# Substitutions in a minibinder against an antibiotic biosynthesis monooxygenase

The target was an antibiotic biosynthesis monooxygenase from Desulfuromonadales.

Target sequence: MPMLDATIKMTVPPEKRKEVLQTLKAILVLIRREQGCISCNCYVDVENENIIFFNEEWDTSEDLNTHLRSVHFSILIGAMKLLNNEPEIRFNMIASTAGAEAVKAARPREAENLQNY

Starting binder sequence: MTKEEKILIEDIEAMLINLNVMFGWIEQFIERGDIDDVRFYIGQDYKLADTTLKFVKKSGDKEFLKQLEEIKAKLDKLAEKYMN

This is the structural model for those sequences.
Amino acid sequence: MPMLDATIKMTVPPEKRKEVLQTLKAILVLIRREQGCISCNCYVDVENENIIFFNEEWDTSEDLNTHLRSVHFSILIGAMKLLNNEPEIRFNMIASTAGAEAVKAARPREAENLQNY
Amino acid sequence: MTKEEKILIEDIEAMLINLNVMFGWIEQFIERGDIDDVRFYIGQDYKLADTTLKFVKKSGDKEFLKQLEEIKAKLDKLAEKYMN
């Protein structure tokens, strides 16, 4: 069964940045304890400190749906409602994943070309 | 302190922070006149407070209990004004 990814991009007014980050920091601790949560992380854009990404990974769609109905997600909705800009929310169904081996496969320095001069 | 006790304390602290954050949002929704959101977040605050109470009772920590009781008292006053 595919994993699910939820991504929220928030553009936060500078005067609300501290409040939003405090909220996100506290809530991610609790979200990580929810049934089926694989990961929950918050990131700040290196080019614009007022752009914040909140990313969640879920084992099943059932667990994600339970989370979307939770108090924890209501807290995220509350934070988003107080922003001046509409946040971007995206849900992705991940059919497959690959690790670092995909990098090697994409870089055509195969064994048959390794010794060519 | 055991690892289990540290996790419990961390969770209680996170819940207390989020309870108080929702008060800040309720105040802003009141100022905007968005009464549906006021009522909704009062309800959400109560749900989180009930969960927090279970964790606080498990901890046996009287200071956490005092903080939660103060939050509940404030929430009761808001509910009396906006949920009737």

All structures described here, and all gains, losses and neutral effects on binding, were computed rather than measured.

1. I7D+F29H, made in helix 1 with the starting design as the baseline, was predicted to impair binding severely. Binder Phe29 had rested against target Lys81 and Leu82, while binder Ile7 had only grazed target Arg33. The variant could not be placed reliably on the target, so its contacts offered no explanation. A more polar ring at position 29 may have been costly, but the two substitutions could not be judged separately.

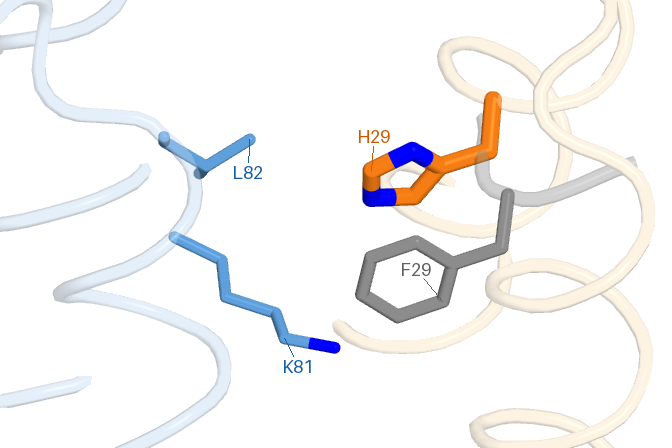
F29H beside target Lys81 and Leu82, with the old side chain in gray, the new one in orange and target residues in blue. Only one of the repeated predictions is pictured each time, with dashes for its possible hydrogen bonds; the text counts only contacts that most of the models share.

2. F29I was expected to reduce affinity greatly. Isoleucine kept no consistent contact with the target, and a new hydrogen bond from binder Arg32 to the backbone of target Lys81 did not compensate. Hydrophobicity alone therefore seemed insufficient: the shorter, branched side chain probably lacked the reach of the phenyl ring toward target Lys81 and Leu82.

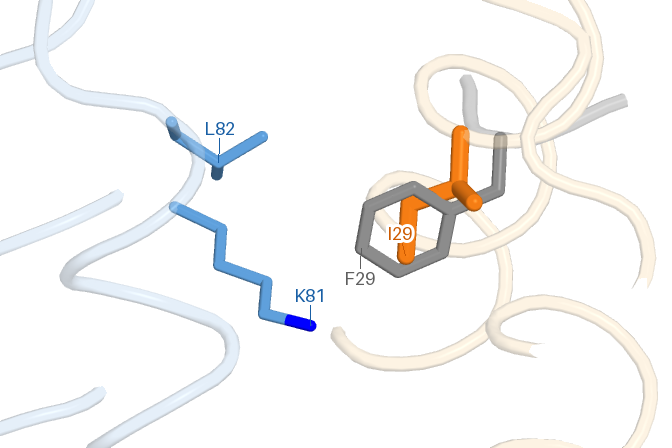
F29I beside target Lys81 and Leu82.

3. D11R+A14L, in helix 1, was expected to give a weaker binder. Binder Asp11 had formed a salt bridge with target Arg33; arginine put a like charge there instead, and the bridge from binder Glu10 also disappeared. Binder Leu14 met the same target residues as alanine had, Ala26, Val29 and Leu30, but binder Ile17 lost touch with Ala26. Repulsion, crowding or both could have been responsible.

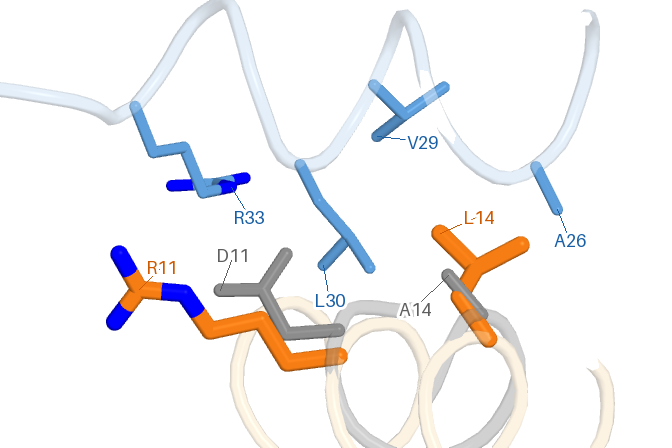
D11R+A14L with target Ala26, Val29, Leu30 and Arg33.

4. N18S+L48S, one substitution each in helices 1 and 2, was predicted to impair binding. Binder Asn18 had lain against target Ile75, whereas serine only skimmed Ala26, Ile27, Leu30 and Ile75. Binder position 48 was marginal to the interface before and after, and binder Phe40 lost its contact with target Ser74. Small polar side chains probably covered this nonpolar surface poorly, although neither substitution was isolated.

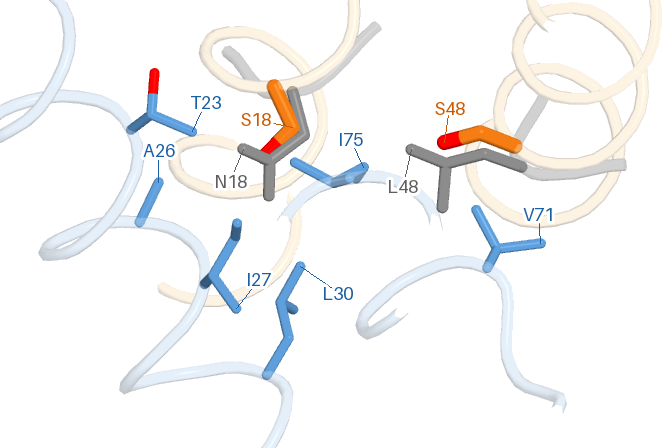
N18S+L48S with target Thr23, Ala26, Ile27, Leu30, Val71 and Ile75.

5. Q44G, in helix 2, was expected to reduce affinity sharply. Binder Gln44 had touched target Ser74 and formed a hydrogen bond with it, and no dependable bound arrangement emerged with glycine. Because glycine both removes a side chain and tends to destabilize a helix, this result alone could not distinguish a lost contact from a loosened backbone.

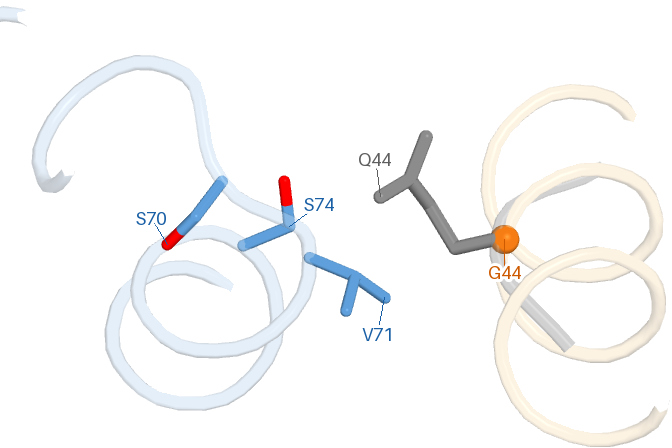
Q44G near target Ser70, Val71 and Ser74.

6. With Y41H, also in helix 2, the design was expected to be a weaker binder. Binder Tyr41 had lain across target Ser74 and Gly78 and hydrogen-bonded to their backbone. Histidine made only glancing contact with them, although binder Ile7 gained contact with target Arg33. The smaller ring was presumably unable to reach the backbone groups available to tyrosine.

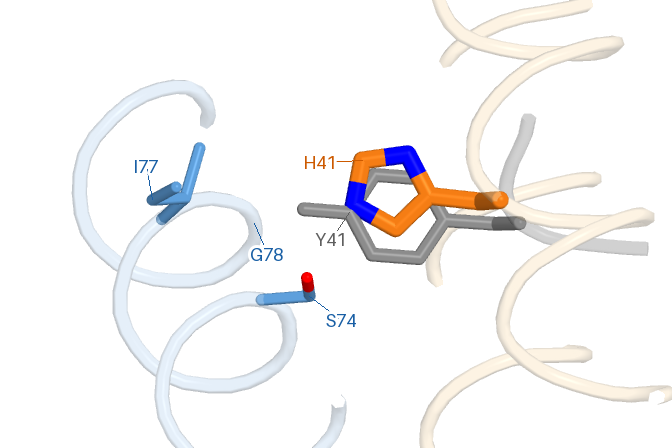
Y41H near target Ser74, Ile77 and Gly78.

7. Q28R+Y41A was predicted to impair binding greatly. In helix 1, binder Arg28 kept the glutamine's contact with target Leu82 and added a salt bridge to target Glu19. Binder Ala41, however, retained none of the tyrosine's interactions, and other contacts shifted, with binder Met22 leaving target Ile75 and binder Lys47 leaving target Val71. Variant 6 made the missing tyrosine a plausible cause, but the separate effect of Q28R remained unknown.

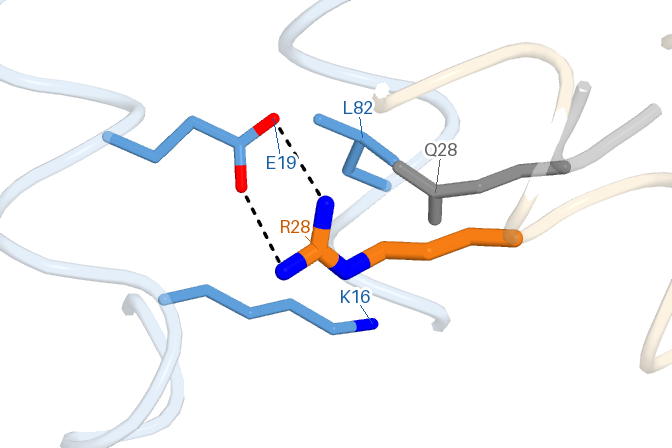
Q28R with target Lys16, Glu19 and Leu82.

8. Q44A was expected to leave affinity essentially unchanged, and the baseline was kept. Binder Ala44 gave up the hydrogen bond to target Ser74 and merely brushed target Val71, while binder Asp37 gained closer contact with target Lys81. The hydrogen bond thus appeared dispensable. Since alanine favors helices, the penalty for glycine in variant 5 more likely arose from backbone flexibility.

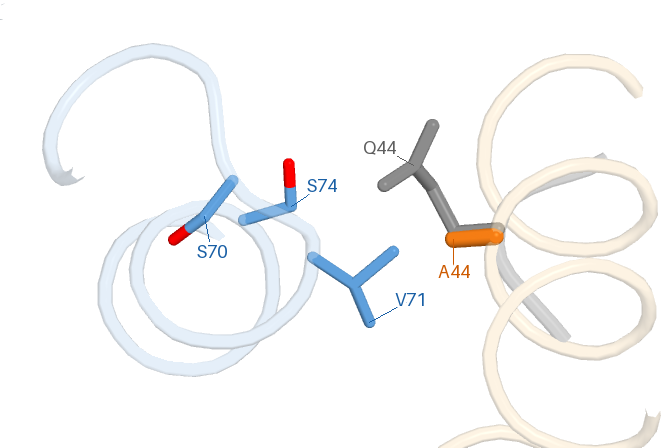
Q44A near target Ser70, Val71 and Ser74.

9. R32K+Q44R was expected to produce a much weaker binder. In helix 1, binder Arg32 had stood near the like charge of target Lys16, and its lysine replacement only grazed target Lys81. Binder Arg44 kept the hydrogen bond to target Ser74, leaned on Val71 and added hydrogen bonds to the backbone of Arg69 and Ser70. These apparently favorable contacts did not explain the result.

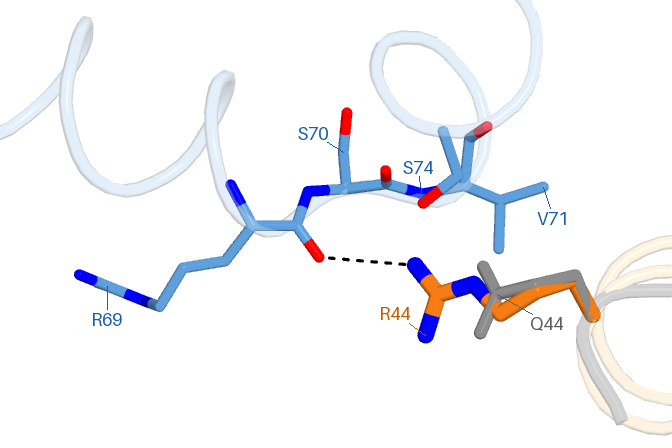
Q44R with target Arg69, Ser70, Val71 and Ser74.

10. I7W, early in helix 1, was predicted to impair binding. Binder Ile7 had scarcely reached target Arg33, whereas tryptophan settled against it. Aromatic rings often pair well with arginine, so the contacts gave no clear reason for the decline. Adding contact at the edge of the interface was not in itself a benefit.

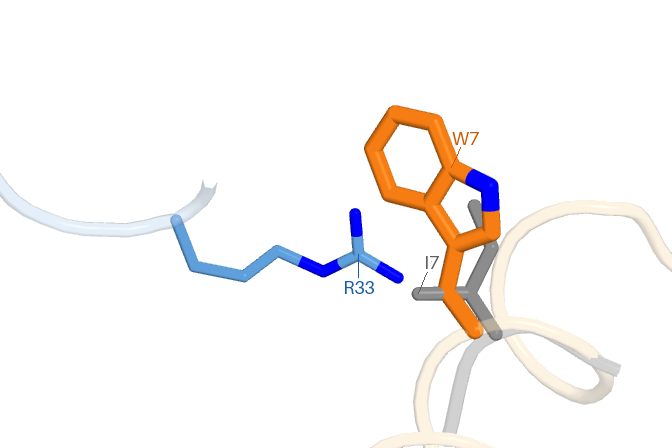
I7W beside target Arg33.

11. N18L, in the middle of helix 1, was expected to enhance affinity greatly. Where binder Asn18 had engaged only target Ile75, leucine fitted against Thr23, Ala26, Ile27 and Ile75. Binder Ile17 also gained contact with target Gln22, while binder Phe29 lost contact with target Lys81. Leucine probably suited this largely nonpolar patch between target helices because it filled the space without the cost of burying a polar amide. This variant became the baseline.

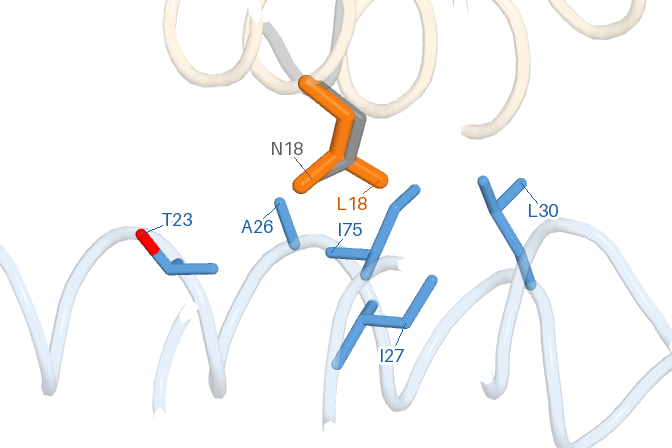
N18L among target Thr23, Ala26, Ile27, Leu30 and Ile75.

12. E10M, added to the N18L baseline, was predicted to have little effect on binding and was not retained. In helix 1, binder Met10 preserved the glutamate's contact with target Val29 but could not form its salt bridge with target Arg33. That bridge seemed to contribute little net benefit, as is common for ion pairs that compete with water.

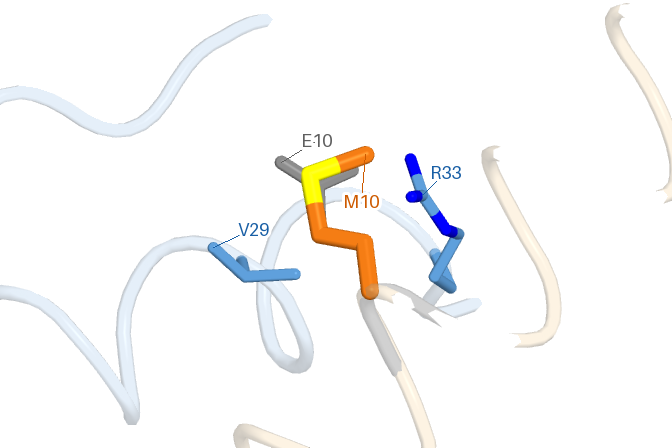
E10M beside target Val29 and Arg33.

13. D11I+M22W, both in helix 1, was expected to reduce affinity. Binder Ile11 still touched target Arg33 but lacked the contact with target Leu30 that aspartate made in this baseline, and the salt bridges to Arg33 were lost. Binder Trp22 extended the methionine's contact with target Ile75 to Gly78, while binder Trp25 left Ile75 and met target Glu19 and Val20. The bulky new ring may have displaced its neighbor, though a cost from D11I could not be excluded.

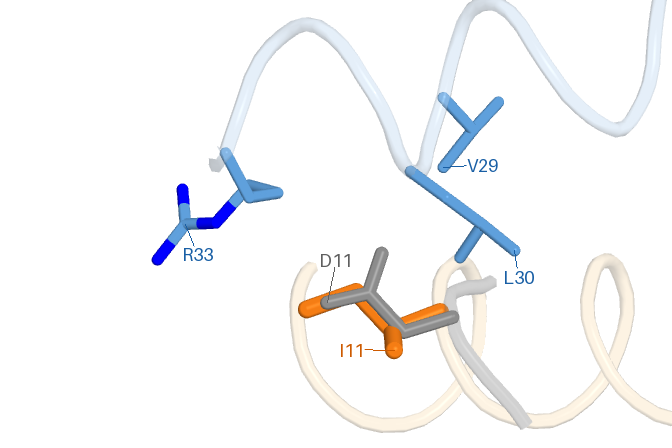
D11I near target Val29, Leu30 and Arg33.

14. With D11M, predicted binding was about the same, so the baseline stood. Like aspartate, binder Met11 lay against target Leu30 and Arg33, and binder Leu18 now reached Leu30 too. Neither binder position 10 nor 11 formed a salt bridge with Arg33 any longer. Either these bridges mattered little or nonpolar contact made up for them.

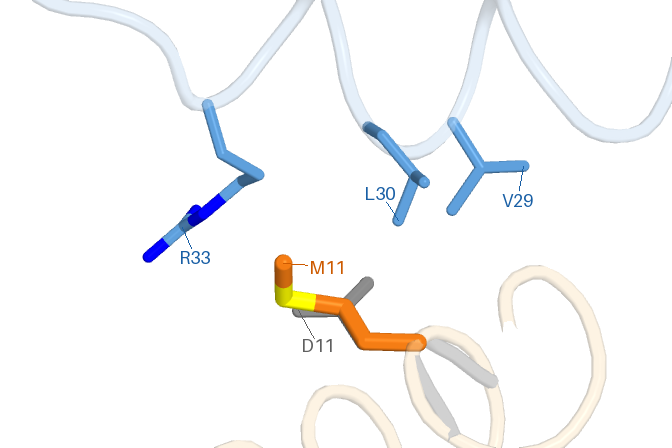
D11M near target Val29, Leu30 and Arg33.

15. D11T+Q44E was expected to be neutral for affinity and was not carried forward. Binder Thr11 stayed against target Arg33, but the salt bridges there disappeared, and binder positions 11 and 14 lost contact with target Leu30. Binder Glu44 reproduced the baseline glutamine's contacts with target Val71 and Ser74, including the hydrogen bond to the serine. Its nearly identical shape probably allowed this despite the added charge.

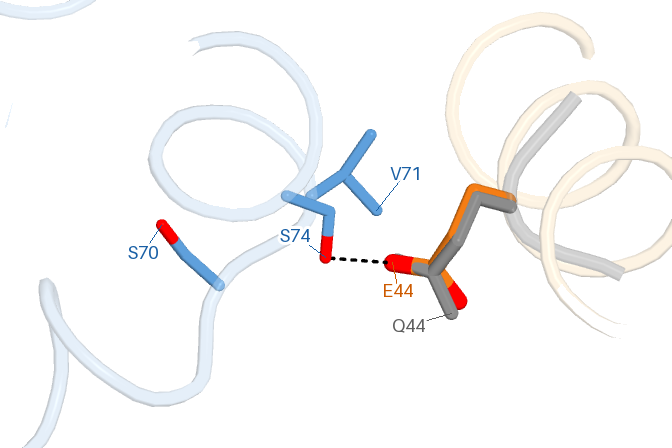
Q44E near target Ser70, Val71 and Ser74.

16. D11L+Q44F was predicted to impair binding severely. Binder Leu11 only skimmed target Val29, Leu30 and Arg33, and the salt bridges were again absent. Binder Phe44 touched target Val71 and Ile75 but abandoned Ser74, and binder Lys47 lost its contact with Val71. New contacts from binder residues 28, 29 and 32 did not compensate. Earlier variants had tolerated losing the same polar interactions, so poor steric fit of one or both new side chains seemed more likely.

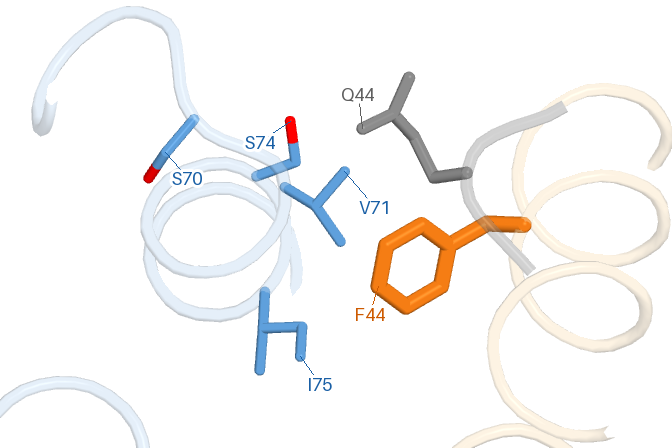
Q44F with target Ser70, Val71, Ser74 and Ile75.

17. W25F+Q44E was expected to give a stronger binder. In helix 1, binder Phe25 kept the tryptophan's contacts with target Ile75, Gly78, Ala79 and Leu82. Binder residues 25 and 18 both withdrew from target Thr23, which binder Val21 now met, and binder Phe29 and Arg32 gained contact with target Lys81 and Leu82, respectively. Binder Glu44 again behaved like glutamine. The smaller ring may have let helix 1 seat more closely, although W25F was never tested alone. Both substitutions entered the baseline.

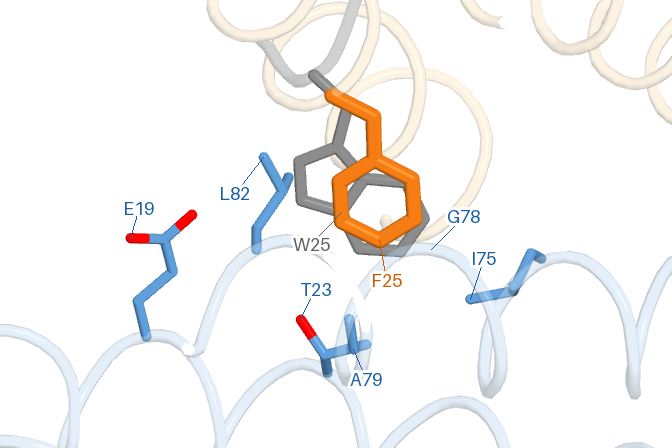
W25F among target Glu19, Thr23, Ile75, Gly78, Ala79 and Leu82.

18. L48A, in helix 2, was predicted neither to improve nor to impair binding appreciably, and it was not adopted. Binder Leu48 had made only faint contact with target Val71 and Ile75, and alanine still brushed Val71. Binder Met22 gained contact with Val71, while binder Asp11 sat less closely against target Arg33. The leucine appeared to contribute little to the interface.

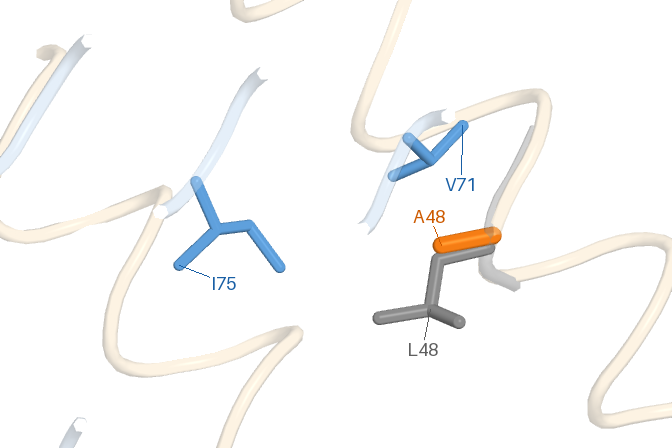
L48A beside target Val71 and Ile75.

The best design overall carried N18L+W25F+Q44E and was expected to be a much stronger binder than the starting design, with a confidently predicted interface.

Final binder sequence: MTKEEKILIEDIEAMLILLNVMFGFIEQFIERGDIDDVRFYIGEDYKLADTTLKFVKKSGDKEFLKQLEEIKAKLDKLAEKYMN

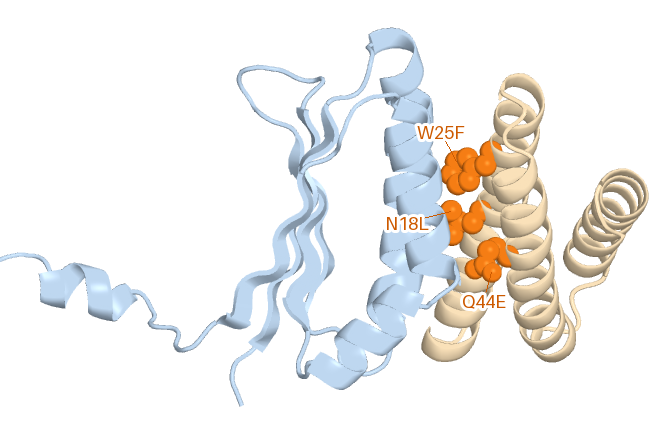
The whole final complex, with the target in pale blue, the binder in pale orange and the side chains changed by N18L+W25F+Q44E as orange spheres.

Taken together, the predictions favored a closely fitted nonpolar face on binder helix 1. The clearest preference was for leucine at position 18, against target Ala26, Ile27 and Ile75. Phenylalanine at 29, against target Lys81 and Leu82, was strongly preferred to isoleucine, and phenylalanine at 25, over target Gly78 and Ala79, was favored in combination with Q44E. Binder Ala14, Met15, Ile17, Val21 and Met22 completed this face. On helix 2, the predictions favored tyrosine at 41, which could reach the backbone of target Ser74 and Gly78.

Other binder positions were more permissive. Position 44 accepted glutamine, glutamate or alanine, position 48 accepted alanine, and methionine could replace either acidic residue facing target Arg33. The predictions argued against glycine at 44, tryptophan at 7 and smaller side chains at 29 or 41. With less certainty, because the evidence came from paired substitutions, they also disfavored serine at 18, a positive charge at 11, and added bulk at 14, 22 or 44.